A nanobody against a GGDEF domain-containing protein from Bacillaceae

The starting design was a 115-residue nanobody that lay across a helix and a neighbouring strand of its target, a GGDEF domain-containing protein from Bacillaceae. All structures and outcomes here were computed, and none was checked by experiment.

Target: MKIYDEGIFLSHLELEIAKSKRFGYPFSLLVIKAVNPQSHTIALLNSILTANYRSTDLLAQLDNNTYVVLLNGTDEENAQKYLSRLIRKAVSENEIPIVAAITGFEEEDTKNKIMERLMEKMK

Starting design: QVQLQESGGGLVQAGGSLRLSCAVSGIISSINVMYWYRQAPGKQRELVAIIFSSGFTDYADSAKGRFTISRDNTKNTVYLQMDNLKPEDTAVYYCNAPTPEGQYWGQGTQVTVSS

Modelled complex:
Amino acid sequence: MKIYDEGIFLSHLELEIAKSKRFGYPFSLLVIKAVNPQSHTIALLNSILTANYRSTDLLAQLDNNTYVVLLNGTDEENAQKYLSRLIRKAVSENEIPIVAAITGFEEEDTKNKIMERLMEKMK
Amino acid sequence: QVQLQESGGGLVQAGGSLRLSCAVSGIISSINVMYWYRQAPGKQRELVAIIFSSGFTDYADSAKGRFTISRDNTKNTVYLQMDNLKPEDTAVYYCNAPTPEGQYWGQGTQVTVSS
Repeated sequence: MKIYDEGIFLSHLELEIAKSKRFGYPFSLLVIKAVNPQSHTIALLNSILTANYRSTDLLAQLDNNTYVVLLNGTDEENAQKYLSRLIRKAVSENEIPIVAAITGFEEEDTKNKIMERLMEKMK
Repeated sequence: QVQLQESGGGLVQAGGSLRLSCAVSGIISSINVMYWYRQAPGKQRELVAIIFSSGFTDYADSAKGRFTISRDNTKNTVYLQMDNLKPEDTAVYYCNAPTPEGQYWGQGTQVTVSS
């Protein structure tokens, strides 16, 4: 199971935006940040994320404690259900405190616009 | 920084209700999610409810259908309405606010449910 870097993620996101505009299917972005993590906490979060990773999704790490997921074929409502499952595993079962945000794809999005919208929700 | 203070705990008969409050003070603009946890004697602390600034909520299976988390942004307060209380709900209840820079906890409020 692979966690990509930011550059690869952004390249895939640009392609996904083009595909979604052409073919009209939804996707959502999810960002997760572990709060004040220790190294064992990061390893556990990696395990939780990769265990819940669907083959059509893209998982990337933006920095030491921040992850982004592209949820292919998933509107914002269903992305919230996915996030709820992750929260239960990270926070409830493993005591990993996280902050998270979601945005769905919008027709006028560019790569920069959707990423900026996502990251502003983390502020 | 951020300070959290719980209130509203107490002794209640089984089947009764309580409303817990978590008053938030300080720099609250960086708080996008709030949690309620509980810890019974000799047990691990467990998540009870989650509320995001977006209004999204979620609950532990033990709380679903009986507890409601809500927030009042004008009062900077998060609530946990607990209905149909059971003796197994007896615990110290804590609110928690993780932020990108750190996490904050309240001191806890005791809830005791008698049979």

Numbering runs sequentially along each chain, without an antibody scheme. The binder's Tyr35, Tyr37, Leu47, Ile50, Phe52 and Phe56 covered the target helix from Gln80 to Ser92, while its Asp61 formed a salt bridge with target Arg88. The binder's CDR3 loop rested against target Pro97 and Val99.

The first mutant combined P98L, E101S and Q103D, and was far inferior to the start by the score. Binder Pro98 and Gln103 had leaned on target Val99 and Pro97, respectively, but the mutant could not be placed reliably.

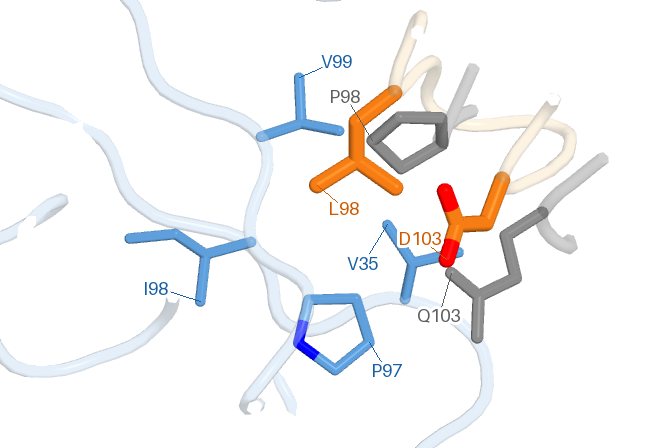
P98L and Q103D near target Pro97 and Val99, with old side chains gray, new ones orange and target residues blue. Throughout, dashed lines are the polar contacts of just the one model drawn; the text counts only contacts that most of the models share.

With P98L, E101D and Q103E, the modelled interface improved greatly. Binder Leu98 reached target Pro97 as well as Val99, and binder Asp101 formed a salt bridge with target Lys33, where the glutamate had only grazed target Asn36. Binder Glu103 made light contact. Since the previous mutant also had P98L, the difference between them lay at positions 101 and 103, plausibly in the salt bridge. This became the running best.

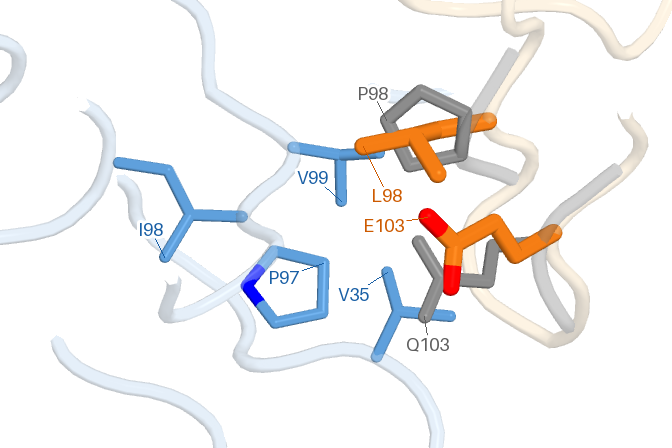
P98L and Q103E near target Val35, Pro97 and Val99.

Adding T99A and G102Y had a positive predicted effect, and both were carried forward. Before and after, these positions only brushed target Val35, Asn36 and Val99, so the contacts left the gain unexplained.

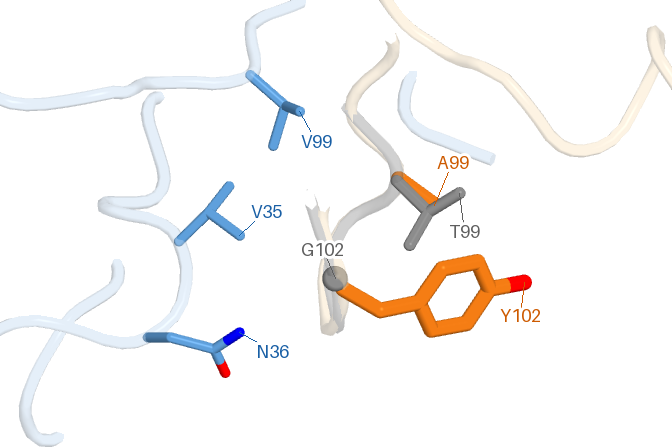
T99A and G102Y beside target Val35, Asn36 and Val99.

F56T, A99W and E103N made the modelled interface deteriorate sharply. Binder Phe56 had rested on target Gln80 and Leu83, whereas the smaller threonine scarcely reached the helix. The tryptophan added no firm contact, and the asparagine had no steady partner. The binder shifted, losing hydrogen bonds to target Ser84 and Met122.

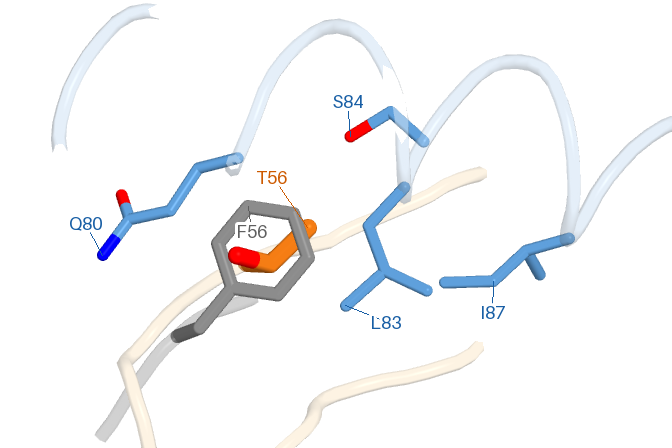
F56T beside target Gln80, Leu83 and Ser84.

For S53N, D58N and L98H, the predicted effect was strongly negative. Binder Asn53 gained a hydrogen bond to the backbone of target Lys123, and binder Asn58 kept the bond to target Ser84. However, the histidine lost leucine's contact with target Ile98, suggesting that a polar ring suited this hydrophobic patch poorly.

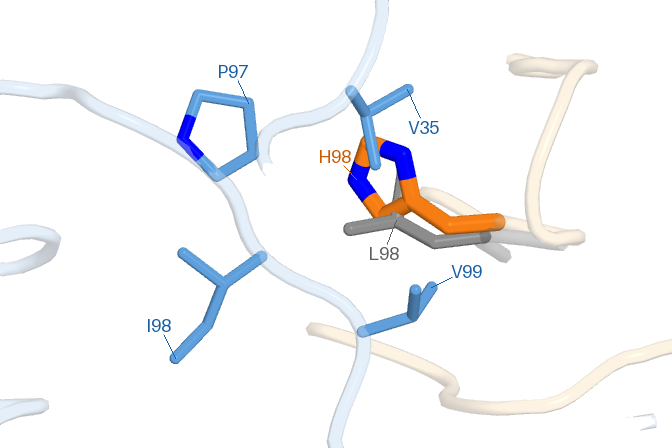
L98H among target Val35, Pro97, Ile98 and Val99.

The mutant with I28T, S53R and A99T was superior by the score and became the running best. Where serine had hardly reached the target's C-terminal end, binder Arg53 hydrogen-bonded to the backbone of target Glu120 and Lys123 and lay against the latter. Arginine's length and hydrogen-bond donors offered a likely explanation, though this mutation was not isolated. Binder Thr28 had no stable contact, and the restored Thr99 stayed peripheral.

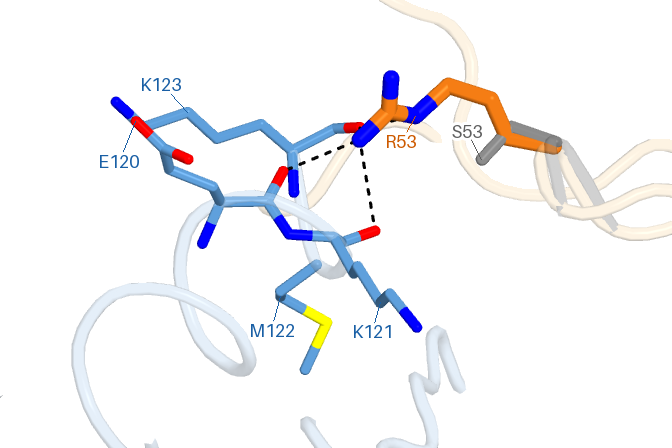
S53R beside target Glu120 through Lys123.

V33I with L98E was far inferior by the score. Binder Val33 had touched target Val99, and binder Leu98 had nestled among target Val35, Pro97, Ile98 and Val99. No dependable pose emerged, perhaps because burying a charge in that patch was costly.

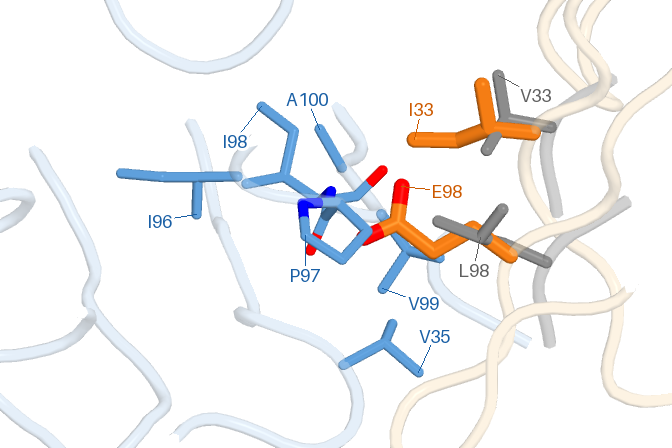
L98E and V33I laid onto the earlier pose, near target Val35, Pro97 and Val99.

The modelled interface deteriorated under V33T and F56I. The polar threonine only skimmed target Val99, against which valine had sat snugly. The isoleucine kept contact with target Gln80 but traded target Leu83 for Ile102. Either change in hydrophobic packing could have been responsible.

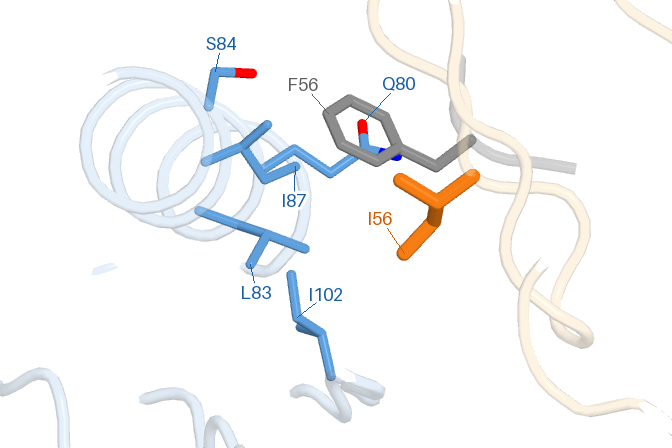
F56I near target Gln80, Leu83 and Ile102.

Together, I50Q, F52M and F56L had a large negative predicted effect. The original side chains had covered target Gln80, Leu83, Ile87 and Ala100, and the mutant had no trustworthy placement. Removing two aromatic rings while adding a polar amide probably spoiled that cover.

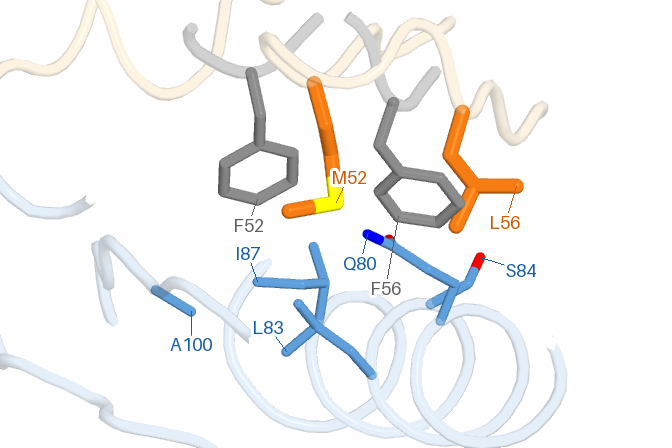
F52M and F56L near target Gln80, Leu83, Ile87 and Ala100.

Next came Y35H, F52S and P100G, a combination far inferior by the score. Binder Tyr35 had touched target Val91 and hydrogen-bonded to the backbone of target Ile98, while the backbone of binder Pro100 had bonded to target Lys33. The mutant's pose was unresolved, possibly reflecting smaller side chains on the helix and a looser loop.

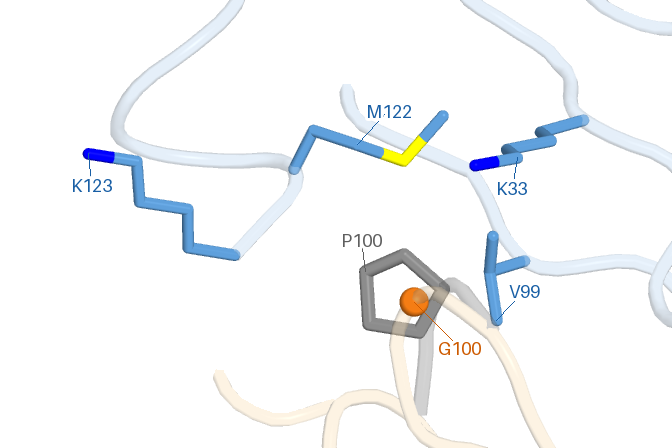
P100G laid onto the earlier pose, near target Lys33 and Val99.

The predicted effect of I50F, F56S and L98V was negative. The new phenylalanine kept contact with target Ile87 and added Ser84, while the serine hydrogen-bonded to target Gln80 but gave up Leu83. The shorter valine lost target Pro97 and Ile98. The new contacts apparently did not repay the lost hydrophobic packing.

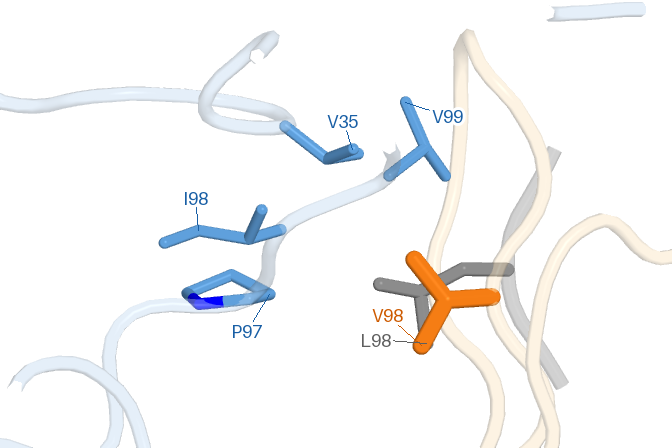
L98V among target Val35, Pro97, Ile98 and Val99.

S30Y, T99A and Y102W left the score essentially unchanged, and the running best stood. Binder Tyr30 settled against target Lys123, which serine had only grazed, while the other two positions remained marginal. Salt bridges to target Arg88 and Lys33 disappeared, perhaps offsetting the gain.

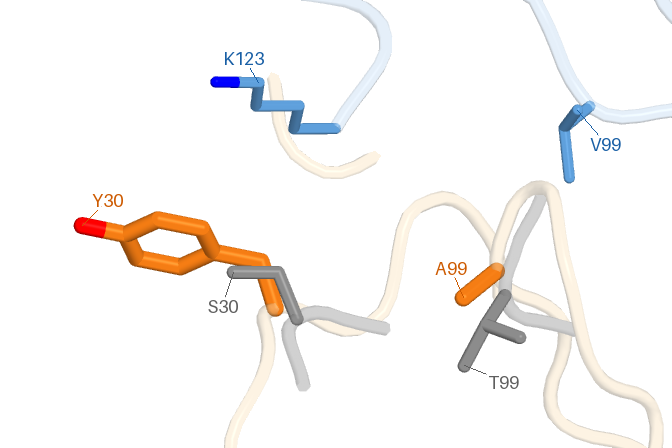
T99A and S30Y near target Val99 and Lys123.

With S30D, Y35F and P100F, the modelled interface deteriorated. Binder Phe35 still met target Val91 but, lacking the hydroxyl, lost the hydrogen bond to target Ile98. Binder Phe100 added packing against target Lys33, Met122 and Lys123, and the aspartate made little contact. The missing bond may have mattered, as may the packing lost by binder Val33, Phe56 and Leu98.

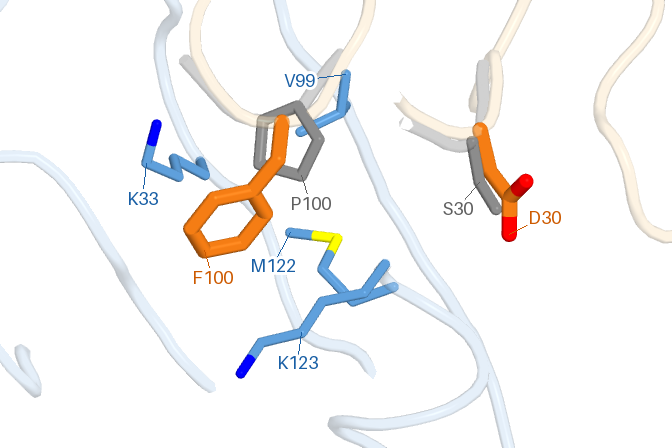
P100F and S30D near target Lys33, Met122 and Lys123.

N32I, R53L and F56N had a strongly negative predicted effect. Binder Asn32 had hydrogen-bonded to the backbone of target Ala100 and Met122, close to the bonds from binder Arg53. Isoleucine and leucine side chains cannot make such bonds, which may explain why no convincing pose was found.

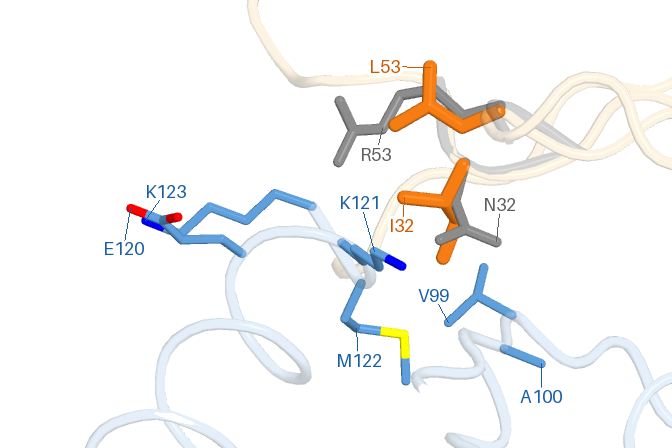
N32I and R53L laid onto the earlier pose, near target Ala100 and Glu120 through Lys123.

The pair R53L and F56I was far inferior by the score. Leucine lost both of arginine's hydrogen bonds, and isoleucine lost target Leu83. F56I had cost less when paired with V33T, which pointed toward a substantial role for binder Arg53.

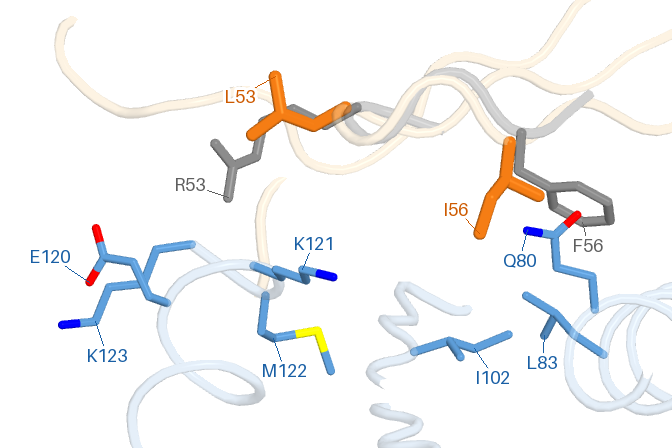
F56I and R53L near target Gln80, Leu83, Glu120 and Lys123.

When V33I accompanied R53L and F56I, the modelled interface deteriorated markedly against the running best. Binder Leu53 had no lasting contact, and binder Ile56 again missed target Leu83. Binder Ile33 kept valine's contact with target Val99, hinting that L98E had been the more disruptive partner of V33I earlier.

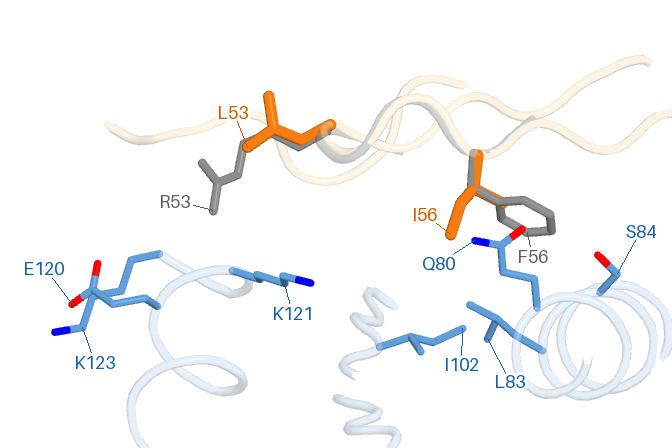
F56I and R53L near target Gln80, Ser84, Glu120 and Lys123.

Y35H, I50A and E103S gave a mutant far inferior by the score. The replaced residues had rested on target Val91, Ile87 and Pro97, respectively. Shrinking all three probably removed too much contact surface, and no reliable pose remained.

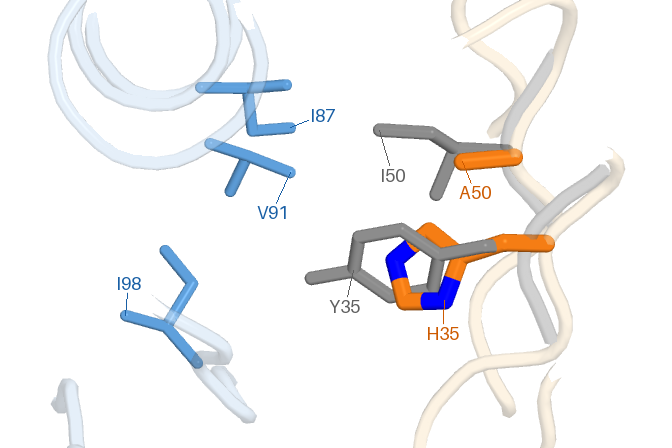
Y35H and I50A laid onto the earlier pose, near target Ile87, Val91 and Ile98.

For F52G, L98F and E103F, the predicted effect was heavily negative. Glycine removed the ring that had spanned target Leu83, Ile87 and Ala100, and the two new rings may have crowded target Pro97. Without a credible pose, these explanations could not be separated.

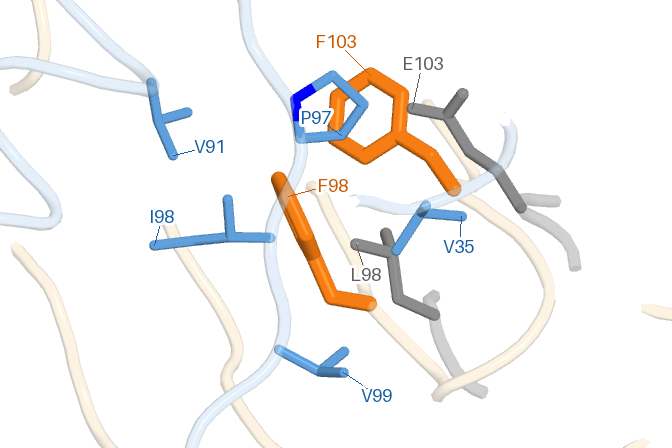
L98F and E103F near target Val35, Pro97 and Val99.

The best design overall was the sixth mutant, which differed from the start by I28T, S53R, P98L, E101D, G102Y and Q103E. It was far superior to the start by the score, and its interface was predicted with confidence.

Final design: QVQLQESGGGLVQAGGSLRLSCAVSGITSSINVMYWYRQAPGKQRELVAIIFRSGFTDYADSAKGRFTISRDNTKNTVYLQMDNLKPEDTAVYYCNALTPDYEYWGQGTQVTVSS

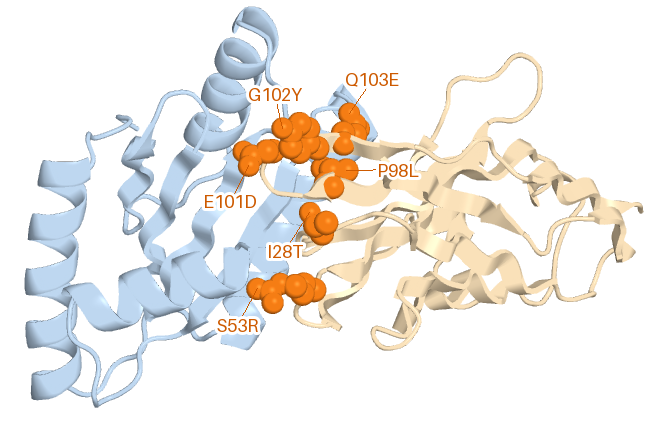
The final complex, with the target pale blue, the binder pale orange and side chains that differ from the start as orange spheres.

For this target, the predictions favored a hydrophobic centre: binder Ile50 and the aromatic Phe52 and Phe56 over target Leu83 and Ile87, with binder Val33 and Leu98 on the patch around target Val99. Around that centre, they favored side chains able to hydrogen-bond to the target's backbone, namely the binder's Asn32, Tyr35 and long Arg53, and acidic residues at binder positions 61 and 101 facing target Arg88 and Lys33. Because mutations came in groups, these individual roles remained inferences. The predictions argued against shrinking the binder's aromatic residues, removing its hydrogen-bond donors, or replacing its Leu98 with something shorter, aromatic, polar or charged.